Editing a nanobody against CSEP0081

The target is CSEP0081, a putative effector protein from Blumeria hordei: MKFSNIPEITTILSLFTSLCATQGVNSGNAKYNCSGVIFYSESINASTAMASTINIGSLNGYPAPYPVYGLSGTAPYHLFPMVKDVMVYAGGVVSKFFLIIDINDIEQGMVYVREGYEGYLPCTAM

The starting nanobody, numbered sequentially rather than by an antibody scheme: QVQLVESGGGLVQAGGSLRLSCAASGSISNILLSGWYRQAPGKQRELVAAITGAGSPTYADSVKGRFTLSRDNAKNTVYLQMNSLKPEDTAVYYCNVNIGTAYWGQGTQVTVSS

This is the structural model for those sequences.
Amino acid sequence: MKFSNIPEITTILSLFTSLCATQGVNSGNAKYNCSGVIFYSESINASTAMASTINIGSLNGYPAPYPVYGLSGTAPYHLFPMVKDVMVYAGGVVSKFFLIIDINDIEQGMVYVREGYEGYLPCTAM
Amino acid sequence: QVQLVESGGGLVQAGGSLRLSCAASGSISNILLSGWYRQAPGKQRELVAAITGAGSPTYADSVKGRFTLSRDNAKNTVYLQMNSLKPEDTAVYYCNVNIGTAYWGQGTQVTVSS
């Protein structure tokens, strides 16, 4: 039974509204592009808050030391996992994306790993 | 200038339920993350459950399926419904609200007897 345009439009709108209401990982401004994966400000800000709140290493080894210098924040830095479509990492499988947090709990960008490359690659600020 | 008032802790038998509340007041805007952490004697403070400003909850693996975090934005209150409680859940539970600065409650004791 094919319904009129009005029922289909209402159904599509209801699904669209439901998806928008439940898909918070894309909330806020697009902030970093990590090899085509976009991370948005609400997820970044909430993840920064999480990383600053828990003890170093207490969540599957994270936050983990990131021994680099020359970033705009204040060393030492730590990495915290970021996972596509996950608002805030809370344990489990670690993907290839990481948030950089300085000693003052200020976010300093993101990095990612790539197969066949040793080390971290910077995500592009948007 | 955020004040947090925790309530709902207490003594409960294993398998029982408790509901913790954390009411926030003061200069509250742009909540980045709020939720619950716990610390048992001799252990590090650990995440229990947290919810973002947009309302996306996340849970520690040890509590998934048993605990439910919810938020009442009209009351600036987060709730932790704790079901199927185990003696291992015994801890002081702390509410945390982060608006760029972290604020903590005083903690509420949850004791689960076997």

All structures and binding outcomes here are computed predictions, not measurements.

Problem. Does p.Gly53Phe give the binder better predicted affinity than the starting design, the first incumbent?

Solution. No, far poorer. In CDR2, the backbone of Gly53 hydrogen-bonds to target Glu42. The variant has no reliable modelled placement, perhaps because a bulky ring crowds this close approach.

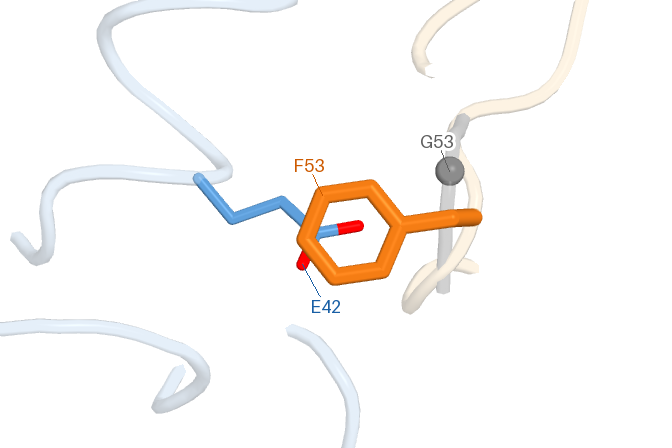
The edit p.Gly53Phe beside target Glu42, with old side chains gray, new ones orange and target residues blue. Dashes in these pictures mark polar contacts in a single prediction; the description keeps to bonds found in a majority of the models.

Problem. What consequence does p.Ser56Arg/p.Thr58Gly/p.Asn98Thr have for predicted binding?

Solution. It becomes much weaker. Ser56 and Thr58 in CDR2 rest on target Met87 and Ala90 respectively, and Asn98 in CDR3 on target Ala49. The variant's position is uncertain, and no single edit can be blamed.

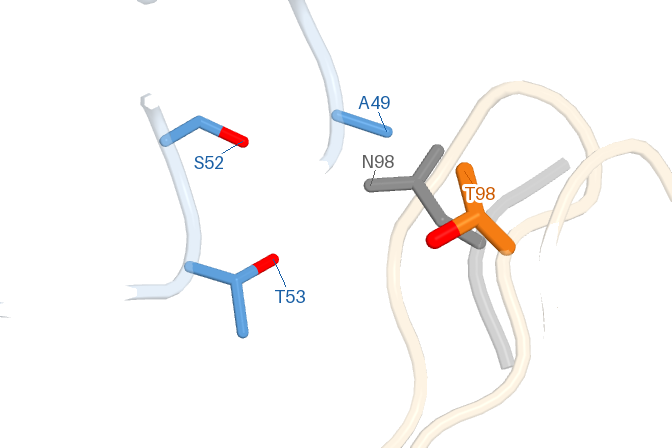
The edit p.Asn98Thr with target Ala49, Ser52 and Thr53.

Problem. Indicate whether p.Ser56Lys raises, lowers or preserves predicted binding.

Solution. It roughly preserves it, so the incumbent stays. Lysine keeps serine's contact with target Met87 and also reaches target Gly24, while binder Asp61 gains a hydrogen bond to the backbone of target Gly92. The site apparently accommodates a long side chain without rewarding it.

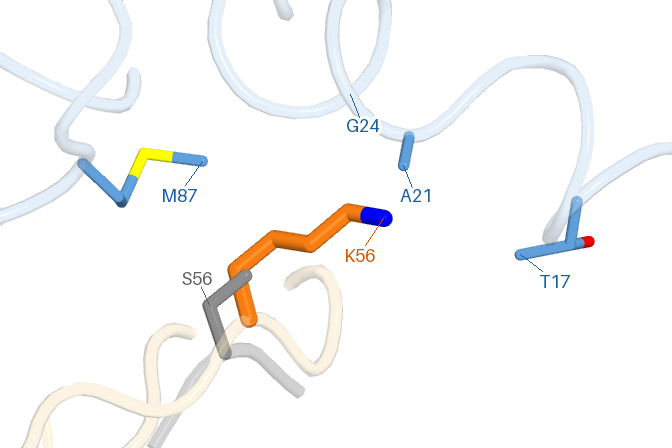
The edit p.Ser56Lys with target Gly24 and Met87.

Problem. Does p.Leu33Met/p.Ala50Leu/p.Asn98Leu improve predicted affinity over the incumbent?

Solution. No, it is far poorer, with no dependable binding arrangement. Leu33 in CDR1 lies against target Ala49 and Met50, Ala50 in CDR2 grazes that methionine, and Asn98 meets that alanine. Reshaping them together may overfill the space along this target helix.

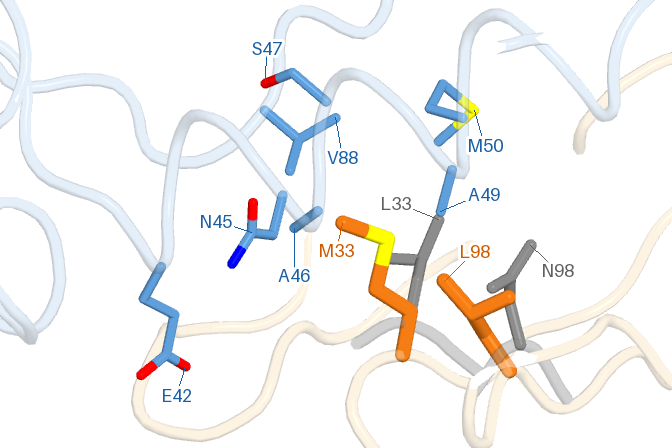
The edits p.Leu33Met/p.Asn98Leu with target Ala46, Ala49 and Met50.

Problem. How does p.Thr58Glu affect predicted binding?

Solution. It becomes much weaker. Thr58 sits against target Ala90, while the glutamate variant finds no convincing fit. A longer, charged side chain probably suits this largely nonpolar loop poorly.

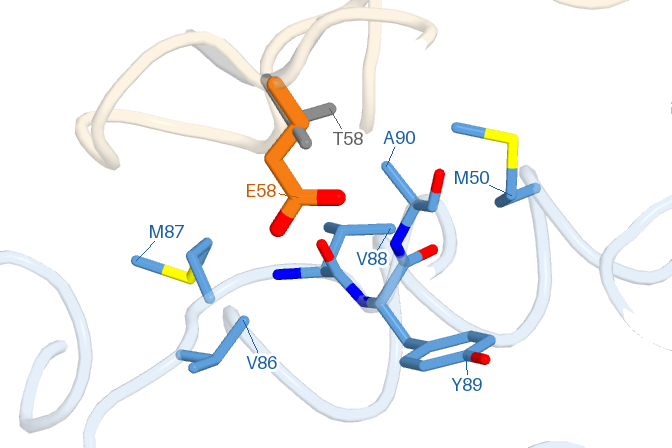
The edit p.Thr58Glu with target Val88 and Ala90.

Problem. Indicate whether p.Ala54Ser raises, lowers or preserves predicted binding.

Solution. It raises it greatly, and the variant becomes the incumbent. Ala54 in CDR2 touches target Glu42 and hydrogen-bonds to it through the backbone. Serine keeps that bond and adds one from its hydroxyl. A small donor next to a carboxylate likely explains the gain.

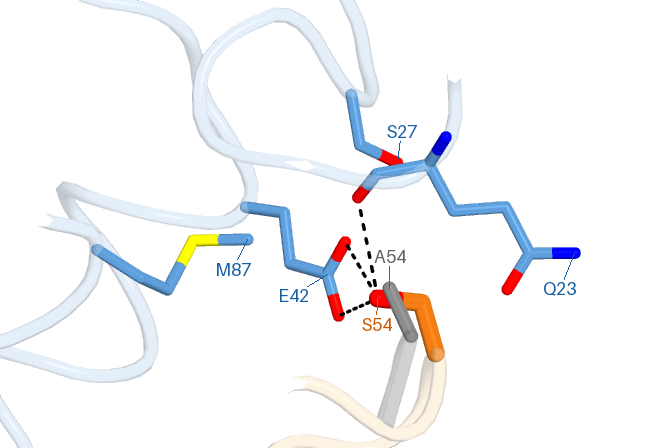
The edit p.Ala54Ser with target Ser27 and Glu42.

Problem. Does p.Asn96Asp give better predicted affinity than the incumbent has?

Solution. No, far poorer. Asn96 in CDR3 only brushes target Thr53, yet the variant cannot be placed reliably. So faint a contact does not explain the loss, though partly burying a new charge could.

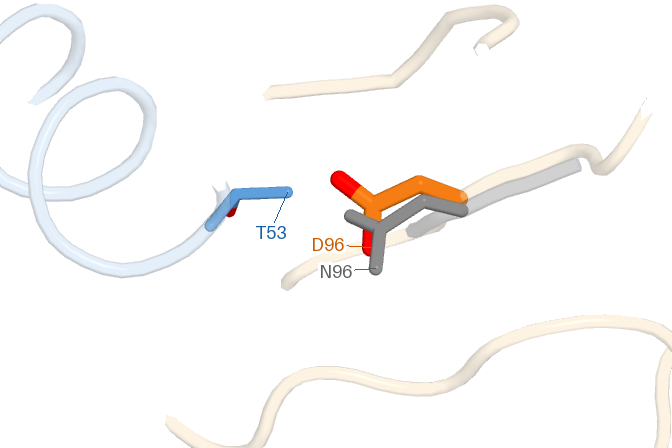
The edit p.Asn96Asp with target Thr53.

Problem. What consequence does p.Ile31Val have for predicted binding?

Solution. Essentially none, and the incumbent stays. Neither residue at this CDR1 position touches the target consistently, so removing a carbon presumably leaves the interface undisturbed.

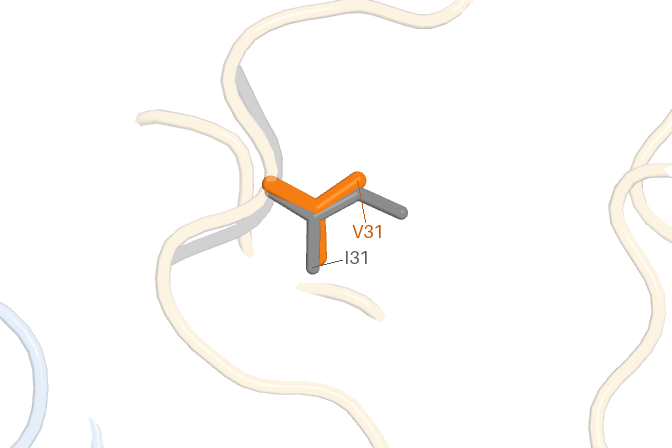
The edit p.Ile31Val, with no target residue near enough to draw.

Problem. Indicate whether p.Ser54Lys raises, lowers or preserves predicted binding.

Solution. It lowers it sharply. Ser54 bonds to target Glu42 through backbone and hydroxyl, whereas the lysine variant has no settled position. Opposite charges attract, but lysine is probably too long for a partner this close.

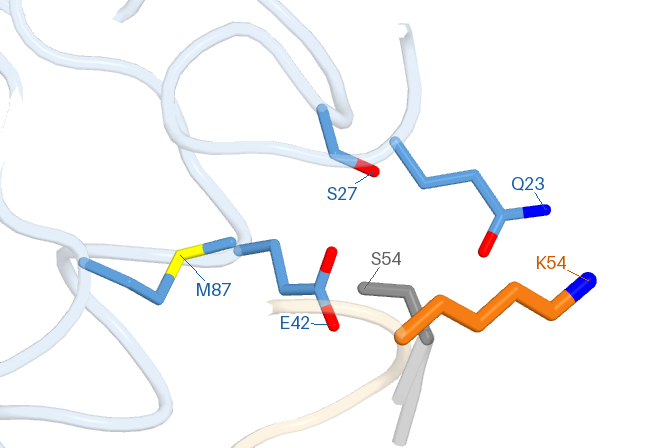
The edit p.Ser54Lys with target Gln23, Ser27 and Glu42.

Problem. Is predicted affinity better with p.Thr52Lys than in the incumbent?

Solution. No, far poorer. Thr52 in CDR2 hydrogen-bonds to target Glu42 and nestles against target Met87. No trustworthy complex emerges with lysine, which likely cannot reproduce that compact polar fit.

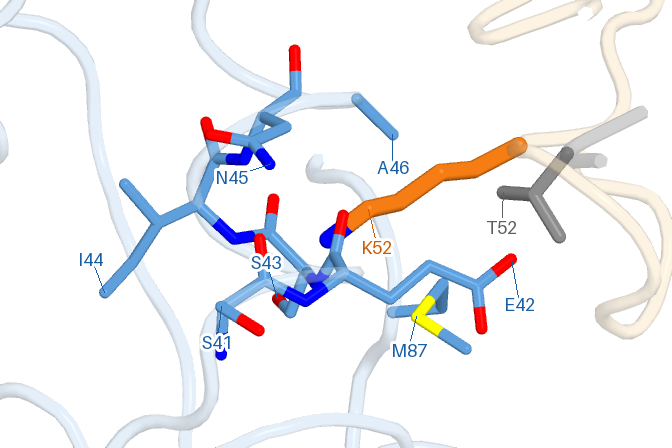
The edit p.Thr52Lys with target Glu42, Ala46 and Met87.

Problem. What does p.Ala50Tyr do to predicted binding?

Solution. It becomes much weaker. Ala50 scarcely reaches target Met50, and the tyrosine variant's placement is doubtful. Any gap here seems too small for an aromatic ring.

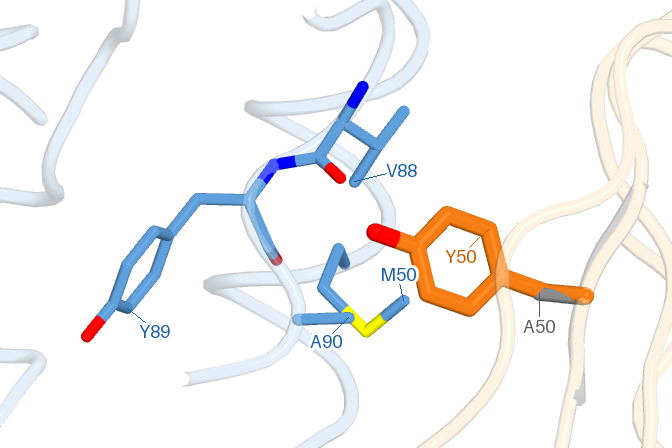
The edit p.Ala50Tyr with target Met50 and Val88.

Problem. Indicate whether p.Leu33Tyr raises, lowers or preserves predicted binding.

Solution. It lowers it greatly. Leu33 makes nonpolar contact with target Ala49 and Met50, while tyrosine leaves the complex poorly defined. Its rigid, hydroxyl-tipped ring probably matches the helix surface less well.

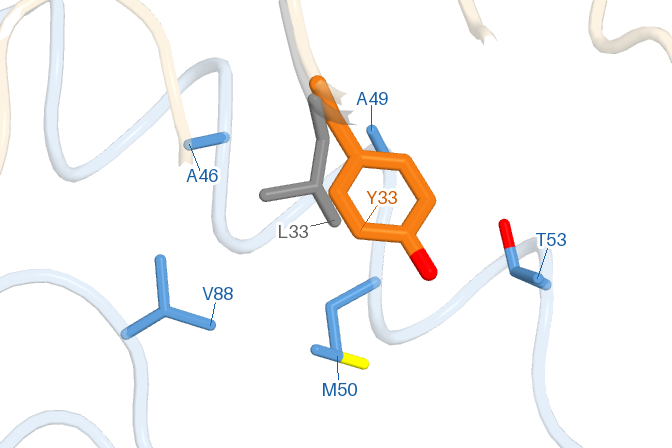
The edit p.Leu33Tyr with target Ala49 and Met50.

Problem. Does p.Ser54Gln give better predicted affinity than the incumbent has?

Solution. No, far poorer. The backbone bond to target Glu42 survives, but glutamine merely leans on that residue where serine's side chain bonds to it. A donor apparently needs the right reach.

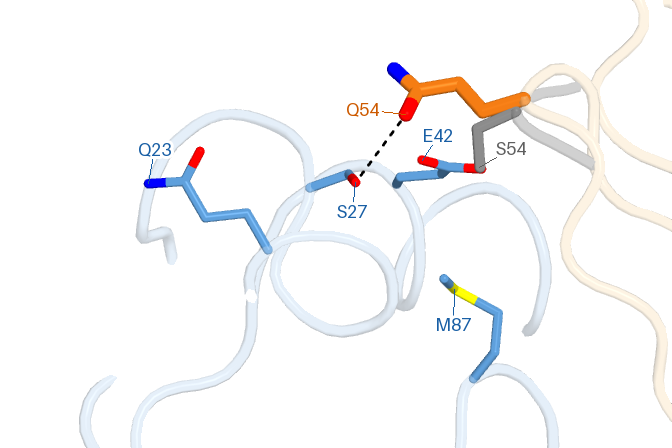
The edit p.Ser54Gln with target Ser27 and Glu42.

Problem. What consequence does p.Ser54Arg have for predicted binding?

Solution. It becomes much weaker. Serine's hydrogen bonds to target Glu42 give way to an uncertain arrangement. As with lysine and glutamine, excess length is the likely problem, and positive charge does not compensate.

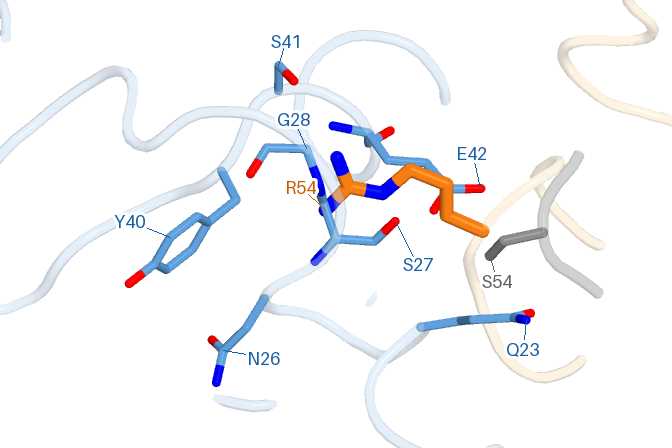
The edit p.Ser54Arg with target Ser27, Tyr40 and Glu42.

Problem. Indicate whether p.Ser56Asn/p.Thr58Asn/p.Thr101Asp raises, lowers or preserves predicted binding.

Solution. It raises it, and all three edits join Ser54 in the new incumbent. Asn56 retains the contact with target Met87. In the outgoing incumbent, Thr58 hydrogen-bonds to the backbone of target Val88; Asn58 keeps this bond and rests on Val88 instead of target Ala90. Position 101 in CDR3 has no lasting target contact either way. The shifted packing may help, but no edit is tested alone.

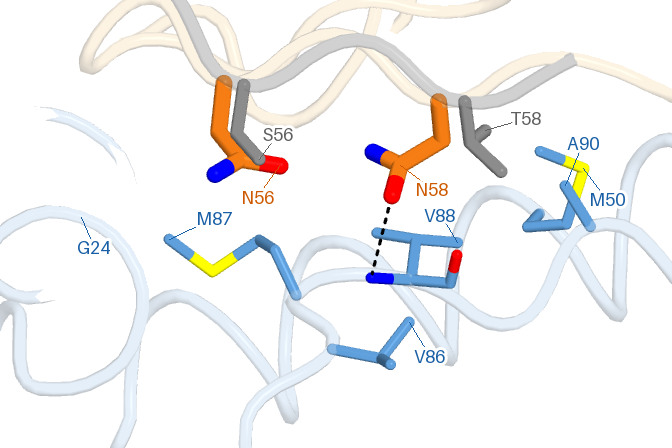
The edits p.Ser56Asn/p.Thr58Asn with target Met87, Val88 and Ala90.

Problem. Does p.Leu33Trp/p.Asn58Phe/p.Asn98Arg improve predicted affinity over the incumbent?

Solution. No, it is far poorer, and the binding geometry is unresolved. Larger side chains replace Leu33 and Asn98 at target Ala49, and phenylalanine lacks the amide with which Asn58 can bond to target Val88. Crowding, lost bonding or both could be responsible.

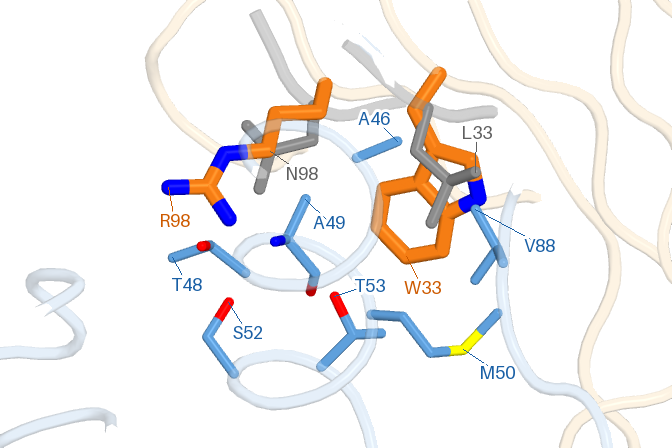
The edits p.Leu33Trp/p.Asn98Arg with target Ala49, Met50 and Thr53.

Problem. How does p.Thr52Val affect predicted binding?

Solution. It becomes much weaker, with no credible placement. Valine is about threonine's size and could plausibly still touch target Met87, but it has no hydroxyl for target Glu42. Together with the lysine result, this suggests that position 52 needs a short hydrogen-bond donor.

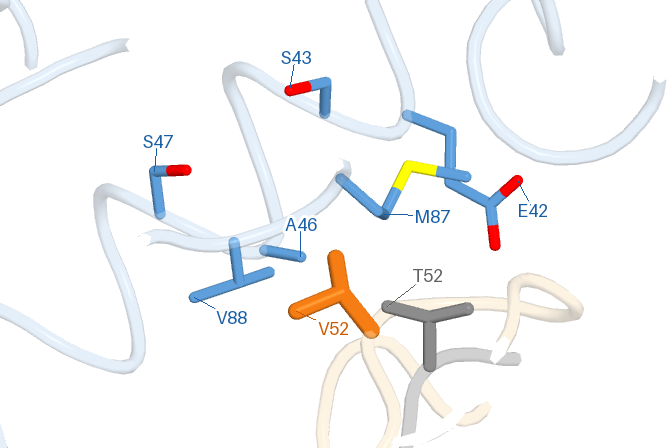
The edit p.Thr52Val with target Glu42 and Met87.

Problem. Indicate whether p.Ala50Val raises, lowers or preserves predicted binding.

Solution. It raises it, and the variant becomes the incumbent. Where alanine hardly meets target Met50, valine sits against both Met50 and Val88 of the target, although binder Tyr37 loses contact with target Ile54. Valine appears to fill a small hydrophobic gap that tyrosine would overflow.

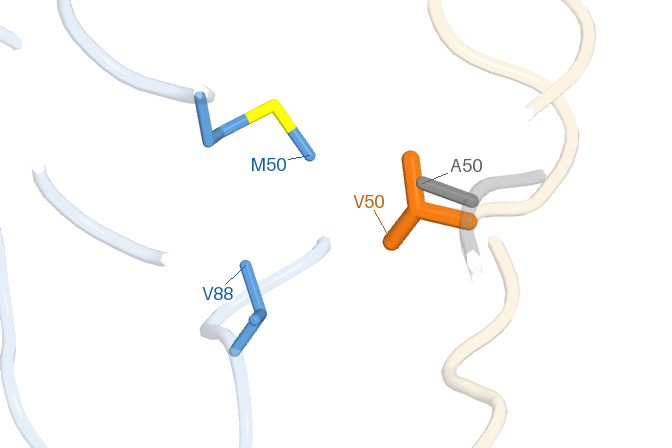
The edit p.Ala50Val with target Met50 and Val88.

The best design overall carries p.Ala50Val/p.Ala54Ser/p.Ser56Asn/p.Thr58Asn/p.Thr101Asp, has a confidently modelled interface and is predicted to bind far better than the start: QVQLVESGGGLVQAGGSLRLSCAASGSISNILLSGWYRQAPGKQRELVAVITGSGNPNYADSVKGRFTLSRDNAKNTVYLQMNSLKPEDTAVYYCNVNIGDAYWGQGTQVTVSS

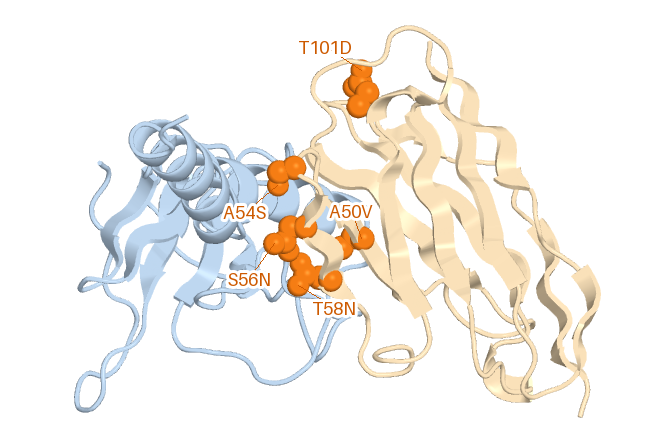
The final complex, with the target pale blue, the binder pale orange and side chains that differ from the start as orange spheres.

Around target Glu42, the predictions favor small hydrogen-bond donors in CDR2: the hydroxyls of binder Thr52 and Ser54, and the backbone of Gly53 and Ser54. Long side chains fare badly here, even positively charged ones.

Along the target helix bearing Ala49, Met50 and Thr53, they favor moderate nonpolar bulk from binder Leu33 and Val50. Binder Asn98 adds contact with Ala49, framework Leu47 with Met50, and framework Tyr37 and Trp104 with Thr53. On the target's Met87 to Ala90 loop, they favor compact polar residues, with binder Asn56 against Met87 and Asn58 bonded to the Val88 backbone, although position 56 also tolerates lysine.

The predictions argue against aromatic rings at binder positions 33, 50 and 53, glutamate at 58, aspartate at 96 and loss of the hydroxyl at 52.